A binder that docks against an exposed strand has a chemical problem to solve: the backbone amides and carbonyls along that strand already hydrogen-bond to water, and burying them pays only if they receive equally good partners. The site considered here combined such a strand with a polar loop and nearby hydrophobic side chains. It belonged to a NUDIX hydrolase from Chloroflexota, and the sequence may represent just one domain of the protein.

Target sequence: MTVKYTRWLRSYVGHQRILQVRASGFVRNEAGQILLCRRADVMLWDVPGGTINLDESPAQGLVREVREETGLLLRPEKLIGIYSGPDFAWSYPNGDQSQILAIFFAARIVGGELQQAGHENVNVGFFDPNHLPPLLTRTRRMLADAFANRPEAAFDF

The starting design was a 90-residue minibinder: SELRFKIVKGIVTNKSGEEISARVELYYQNEDGEWVYLKSEEDVISKKTKMVIGFVVKADEDVDPEYIAKVKYNGKEKIIDAKAKDPELD

Predicted starting complex, target first:
């Protein structure tokens, strides 16, 4: 897939607010440290993931995006939750407006090594669950659901 | 030549059993071979793991200088290589 769906959509709608579907991952290494990432000009950390393209499933999108950004190979194993709403609005530095629909998976690392890869995130690292960096508010909620490890996926009302 | 954004990345590895709070400083090498400070950030690297640390820089697209990062922590200093990432499309 050579053209991202969001880029194509923006060519028609410009900066107008769109619904943007992102697949995100709760990813831990063998020591139980949490994989987090941070975008340029954003002081708050988030879970890894990215926007889903046409012709792929949310799980495929998660695997692709994390490989591209970090070099890690993931196996999604569980749906933790689906999240969206007013708190999921995002304004990009170029003026683009989105409401994010986040599909959040627990995923296992099955290969690869953390690399100097990707174009979206400036920082990527593993963090102890007892000393996490400053997180986006929505990410704190999503991680709380991940740690609760409930049998049923969470969703917003 | 035009200015454009590049992302310059390095990897910091913390092999110790303790969390490290570090100041990471990015430098480029100018035409005279001198190392010139560009920017820095504060980073916390968890015990026994590594972190990819990146910096957005605005640079002439026709210039591809060498980069290093100085990692300052606990009164010590380490130098790591840093590399600009290739663009996907021009």
């Amino acid at each position: 897939m050579t053209v991202k769906y969001t880029r194509w959509l923006r060519s028609y709608v410009g900066h107008q607010r769109i619904l943007q579907v992102r697949a995100s991952g709760f990813v831990r290494n063998e020591a139980g440290q949490i994989l987090l990432c941070r975008r340029a000009d954003v002081m708050l950390w988030d879970v890894p993931g990215g926007t889903i393209n046409l012709d792929e499933s949310p799980a495929q999108g998660l695997v692709r995006e994390v490989r591209e950004e970090t070099g890690l190979l993931l196996r999604p194993e569980k749906l933790i939750g689906i999240y969206s709403g007013p708190d999921f609005a995002w304004s990009y530095p170029n003026g683009d407006q989105s409401q994010i629909l986040a599909i959040f998976f627990a995923a296992r690392i099955v290969g690869g090594e953390l690399q100097q890869a990707g174009h979206e995130n400036v920082n990527v690292g593993f963090f102890d669950p007892n000393h996490l960096p400053p997180l986006l508010t929505r990410t704190r909620r999503m991680l709380a659901d991940a740690f609760a490890n409930r049998p049923e996926a969470a969703f917003d009302f | 030549s035009e200015l454009r954004f590049k992302i310059v990345k390095g990897i910091v590895t913390n092999k110790s059993g303790e969390e490290i709070s570090a100041r990471v400083e990015l430098y480029y090498q100018n035409e005279d071979g001198e190392w010139v400070y560009l920017k820095s950030e504060e980073d916390v690297i968890s015990k026994k793991t590594k972190m990819v640390i990146g910096f957005v820089v605005k640079a002439d697209e026709d210039v591809d200088p060498e980069y290093i990062a100085k990692v300052k922590y606990n009164g010590k200093e380490k130098i790591i290589d840093a590399k600009a990432k290739d663009p996907e499309l021009d």

All structures and binding outcomes described here were computational estimates, and none was measured.

In the starting model, the binder's fourth strand paired with the target, V52 and G54 making backbone hydrogen bonds to target V124 and V122, respectively. Binder T49 and M51 packed near the target's F126 and F127. From the binder's first strand, K9 hydrogen-bonded to the backbone of target A117, G118 and N121, in the loop running from L114 to N121. Each variant was made from the reference, meaning the best design up to that point, and compared with it.

The first variant combined K9R, K50S, K85R and P87L, and predicted affinity increased. R9 kept the lysine's hydrogen bonds to the target loop and added packing against target V122. R85, on the binder's seventh strand, settled against target H119, while loop residue L87 reached target A40, where proline had made no lasting contact. S50 gave up most of the lysine's packing on target L114. Arginine offers several hydrogen-bond donors and a flat face for packing, which may have suited this loop, but no single substitution could be credited. This variant became the reference.

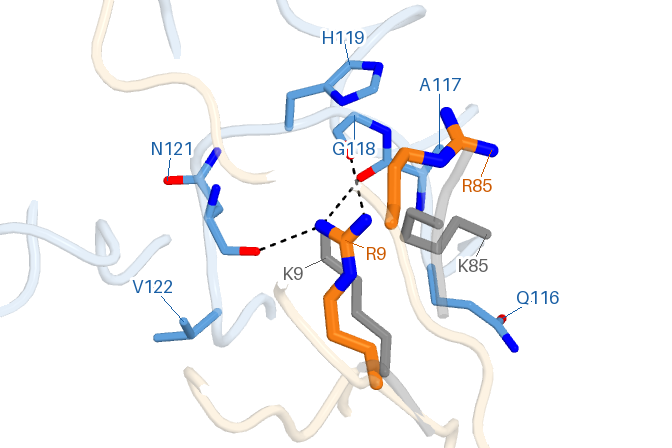
K9R and K85R by target Q116, A117, G118, H119, N121 and V122, with old side chains in gray, new ones in orange and target residues in blue. Only one of the repeated predictions is pictured each time, with dashes for its possible hydrogen bonds; some don't hold up in repeat predictions, and the text doesn't count them.

With R9Y, S50Y, M51L and L87F, predicted affinity was far lower. No reliable binding arrangement emerged, so the new contacts could not be read. Tyrosine could not have reproduced arginine's array of donors toward the target loop, although the added bulk at binder positions 50 and 87, or the branching at 51, might also have mattered.

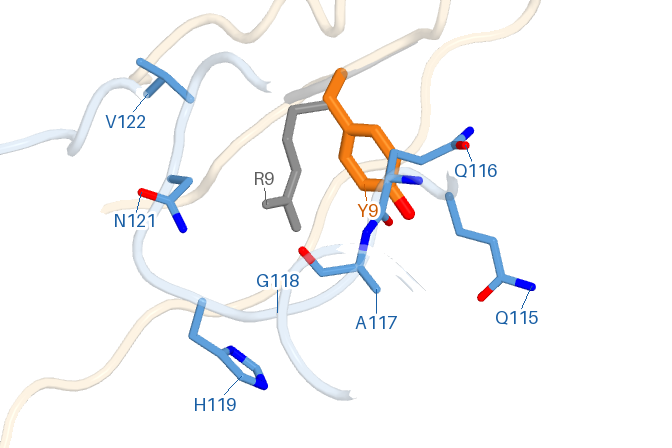
R9Y, with the variant laid onto the earlier design's pose, near target Q115 through H119, N121 and V122.

V52I left predicted affinity about the same. Isoleucine preserved the backbone pairing with target V124 and the packing on target L114, Q116 and V124, and it also reached Q115. There seemed to be room for an extra carbon but little reward for it, and the reference kept valine.

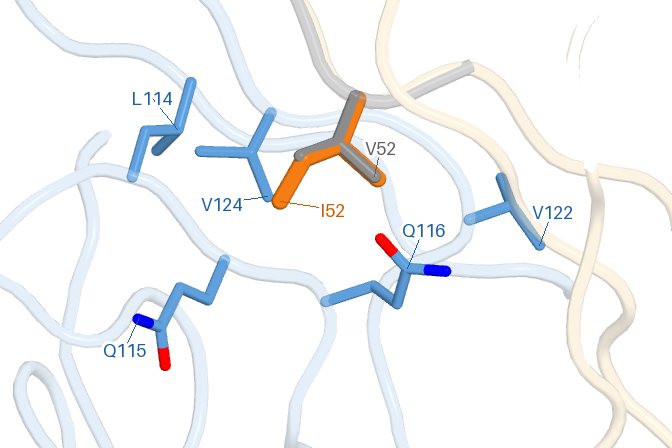
V52I among target L114, Q115, Q116, V122 and V124.

Predicted affinity decreased sharply with R9V, M51L, R85T and D90G. The complex could not be modelled with confidence. Valine has no side-chain donor for the target loop, and threonine has much less reach than the arginine that had rested on target H119. Either loss was a plausible cause, though neither was separated from the other substitutions.

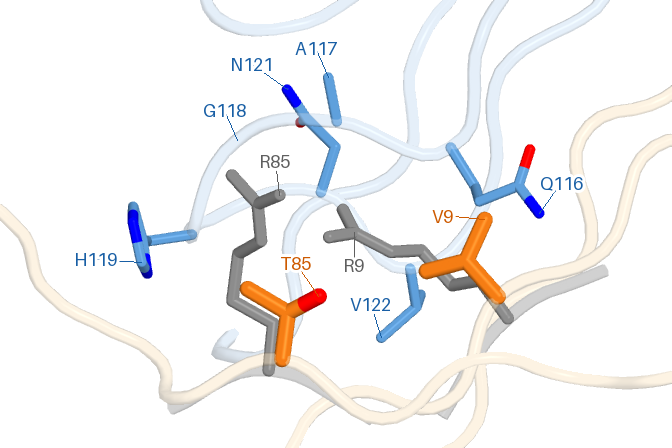
R9V and R85T, overlaid on the earlier design's pose, near target Q116 through H119, N121 and V122.

The combination of V52M, I53S, E88H and L89N produced essentially no change in predicted affinity and was not kept. M52 still paired with target V124 but no longer packed on target L114, which binder I11 now contacted. Binder position 53 stayed peripheral, and H88 retained the glutamate's backbone bond and packing with target H119. N89 exchanged packing on target D41 and P93 for a backbone hydrogen bond to target R39. These gains and losses may have offset one another.

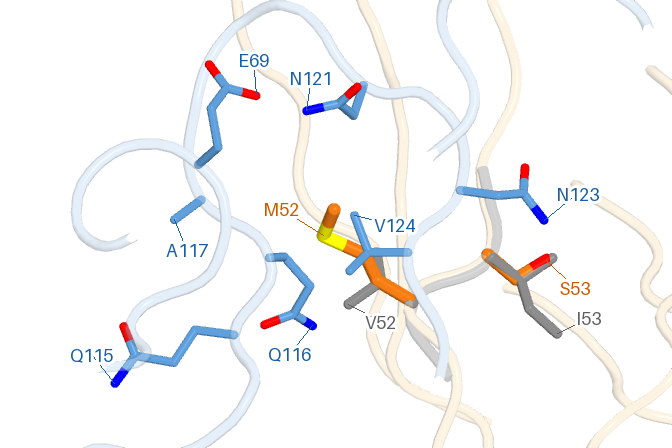
V52M and I53S with target E69, Q115, Q116, A117, N121, N123 and V124.

T49M, near the start of the binder's fourth strand, lowered predicted affinity greatly. Threonine had packed on both Q33 and F126 of the target, whereas methionine kept only F126. Nearby, binder M51 traded target F127 for W45. A compact, strand-favoring side chain probably fitted this spot better than a long, flexible one, whose greater hydrophobicity brought no benefit.

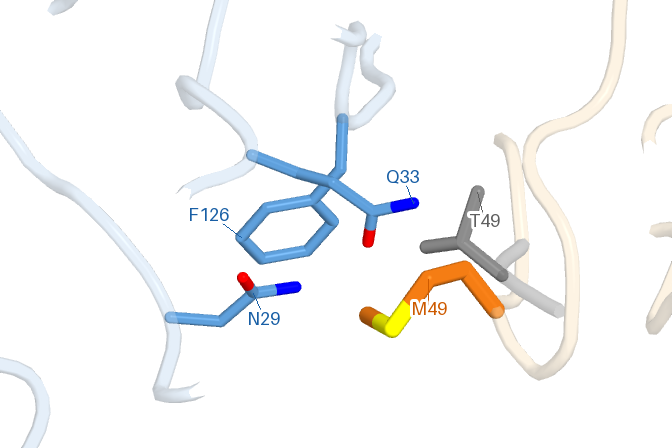
T49M beside target N29, Q33 and F126.

After V52L, predicted affinity was roughly unchanged. Like isoleucine, leucine maintained the strand pairing and extended the packing to target Q115. Binder position 52 thus appeared to accept several hydrophobic shapes, perhaps because its backbone did much of the work. Valine again stayed.

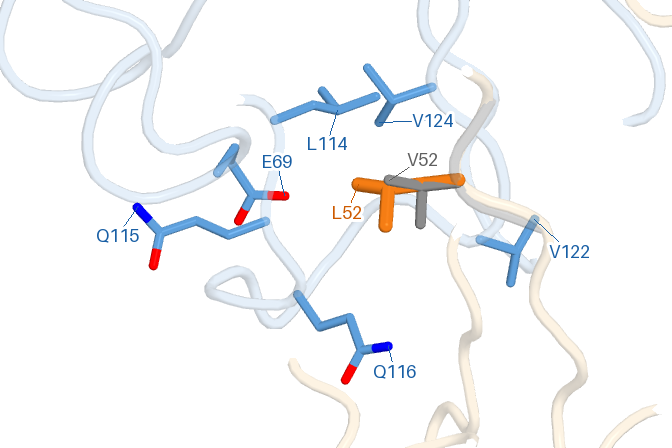
V52L with target E69, L114, Q115, Q116, V122 and V124.

K47N, in the loop leading into the binder's fourth strand, gave a far lower predicted affinity. K47 had hydrogen-bonded to target Q33 through its backbone, which asparagine could in principle also do, yet the variant had no dependable docked position. The contacts did not explain this, although a change in loop conformation or the loss of positive charge was possible.

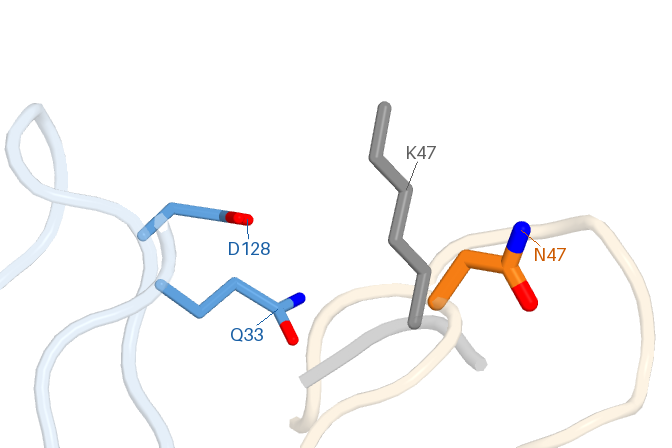
K47N, placed on the earlier design's pose, near target Q33 and D128.

E88A made little difference to predicted affinity and was set aside. Alanine in this binder loop kept both the backbone hydrogen bond and the packing with target H119, suggesting that the glutamate's carboxylate had contributed little on balance.

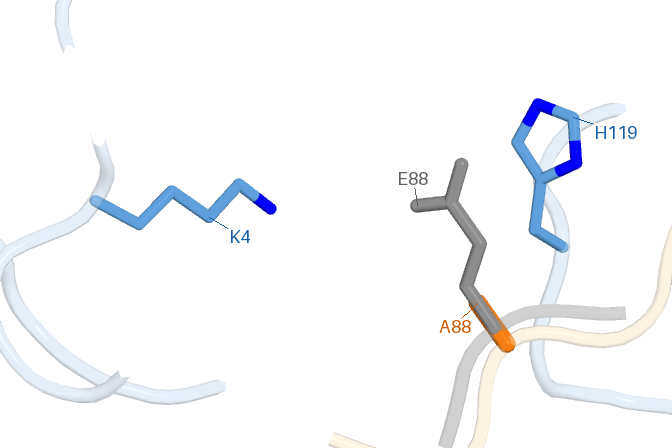
E88A near target K4 and H119.

S50V caused a large decrease in predicted affinity. Valine packed on target L114, which serine had only grazed, but binder I7 lost contact with target H119 and E120, and binder R9 lost its hydrogen bond to target A117. Branching close to the backbone may have disturbed the seating of the target loop. Size alone was a poor explanation, since the starting design had accommodated lysine here.

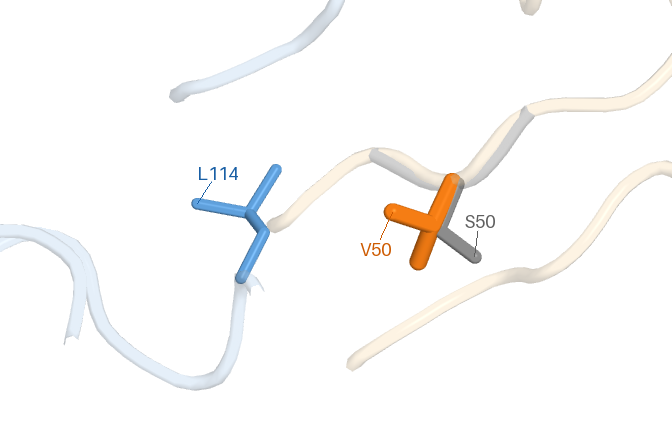
S50V next to target L114.

For E41Y, V52S, K83T and D90Y together, predicted affinity was much lower. Y41 replaced a salt bridge to target R38 with a hydrogen bond to target N123. S52 kept its strand pairing but lost packing on target L114 and Q116, while T83 hydrogen-bonded to that glutamine. At the binder's C-terminus, Y90 packed on target T6, R7, R10 and Y92 and hydrogen-bonded to target R10 and D96. The lost salt bridge and hydrophobic cover may have outweighed these additions, a reminder that new contacts need not improve an interface.

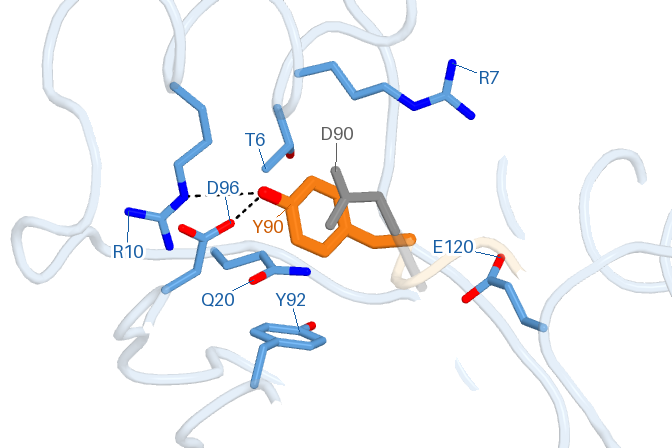
D90Y with target T6, R7, R10, Q20, Y92, D96 and E120.

R9E alone decreased predicted affinity steeply. The binder no longer had a credible placement on the target. Backbone carbonyls accept hydrogen bonds, so they suit arginine or lysine but offer no partner for a carboxylate. This isolated substitution supported the inference that the target loop needed a long, positively charged donor, which also fitted the earlier variants carrying tyrosine or valine there.

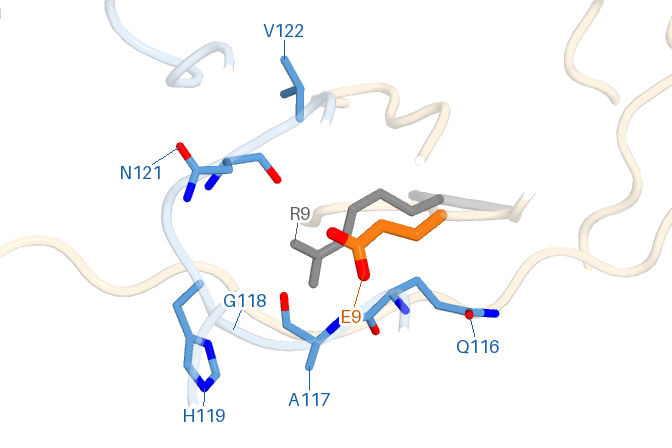
R9E, superimposed on the earlier design's pose, near target Q116 through H119, N121 and V122.

Predicted affinity was lower with E88V. Valine retained the backbone bond and packing with target H119, so the contacts offered no clear cause. Because alanine had been tolerated, loss of the negative charge was an unlikely reason; valine's branching may instead have strained the binder loop.

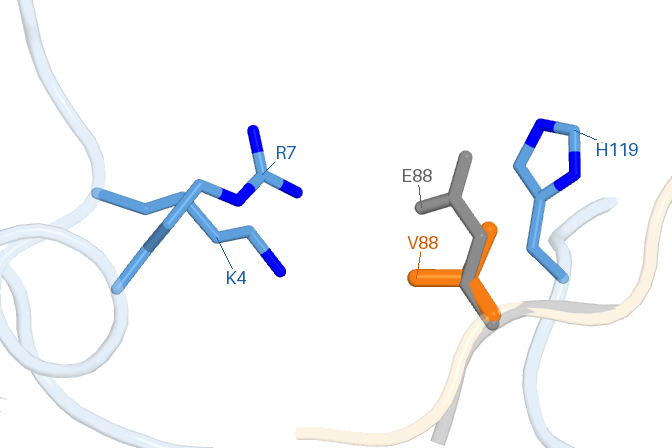
E88V near target K4, R7 and H119.

K48G, at the beginning of the binder's fourth strand, brought a large drop in predicted affinity. The lysine had hardly contacted target Q33, yet without it the binder's position became uncertain. Glycine adds flexibility and favors strands poorly, so it may have loosened the segment that presented binder K47 and T49 to the target.

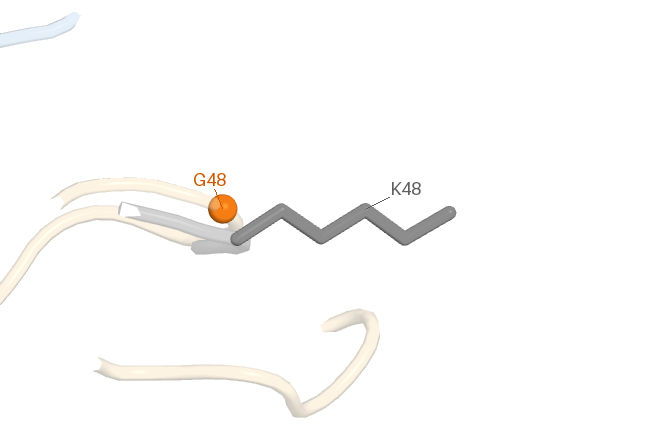
K48G laid onto the earlier design's pose, with no target residue close enough to be drawn.

With E88R, predicted affinity increased. Arginine made the same kinds of contact with target H119 as glutamate had, and the differences lay elsewhere. Binder V52 gained a backbone hydrogen bond to target N123, binder K83 packed on target Q116, and binder L89 reached target E120. Meanwhile, binder E41 lost its salt bridge to target R38, and binder D43 its hydrogen bond to target N123. A positive charge might have complemented target E120, but no direct salt bridge supported that idea. This variant became the new reference.

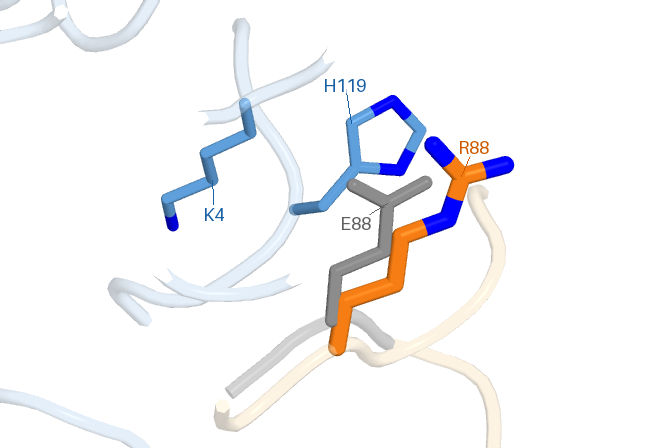
E88R near target K4 and H119.

E19K, D43I, T49V and M51F together made predicted affinity much lower. The binder shifted, and none of the substituted residues held a persistent contact with the target. The packing of binder positions 49 and 51 around target F126 and F127 disappeared, as did the backbone pairing of binder G54 with target V122. A rigid phenyl ring may have fitted poorly where methionine could flex, but that effect was not isolated.

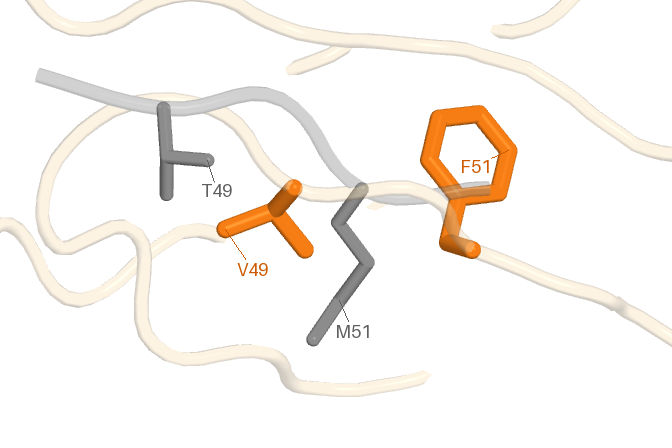
M51F and T49V, with the old binder laid onto the new pose and no target residue near enough to be drawn.

Predicted affinity decreased greatly for I7M, R9H, E19P and G54A. No trustworthy arrangement of the complex was obtained. Histidine is shorter than arginine and usually neutral, so it probably served the target loop poorly. Alanine could also have crowded the strand pairing at target V122, and methionine could have altered the packing on target N121 and V122, leaving the cause unresolved.

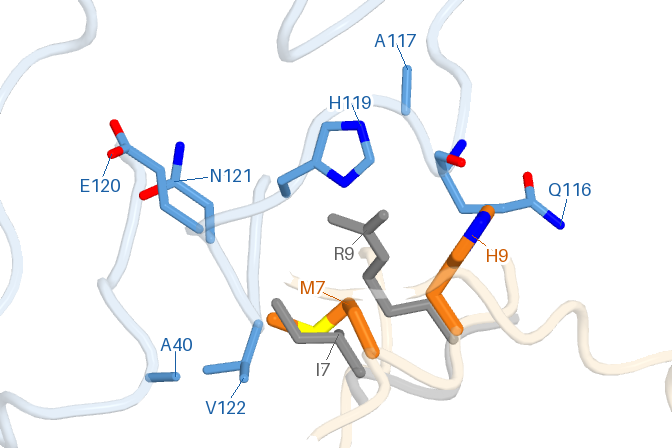
R9H and I7M, set on the earlier design's pose, near target A40, Q116, A117 and H119 through V122.

The best design overall carried K9R, K50S, K85R, P87L and E88R. Its predicted affinity was far higher than that of the starting design, and its interface was modelled with confidence.

Final sequence: SELRFKIVRGIVTNKSGEEISARVELYYQNEDGEWVYLKSEEDVISKKTSMVIGFVVKADEDVDPEYIAKVKYNGKEKIIDAKARDLRLD

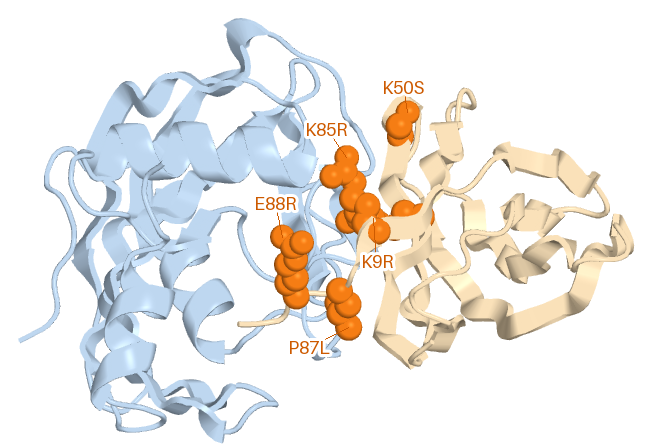
The whole final complex, with the target in pale blue, the binder in pale orange and side chains that differ from the start as orange spheres.

Taken together, the predictions favored a binder that paired its backbone with target V122 and V124 and placed a long, positively charged donor at position 9 against the backbone of target A117, G118 and N121. Along the binder's pairing strand, they favored compact threonine at 49 and a medium-sized hydrophobic residue at 52, where valine, isoleucine and leucine were comparable. Binder M51 and G54 stayed in every reference, although neither was tested alone. Arginine was preferred at binder position 88, against target H119, while R85 beside that histidine and L87 on target A40 were supported only as part of a group. The predictions argued against an acid at binder position 9, methionine at 49, valine at 50 or 88, and asparagine at 47 or glycine at 48, where even lysines with little side-chain contact appeared to matter.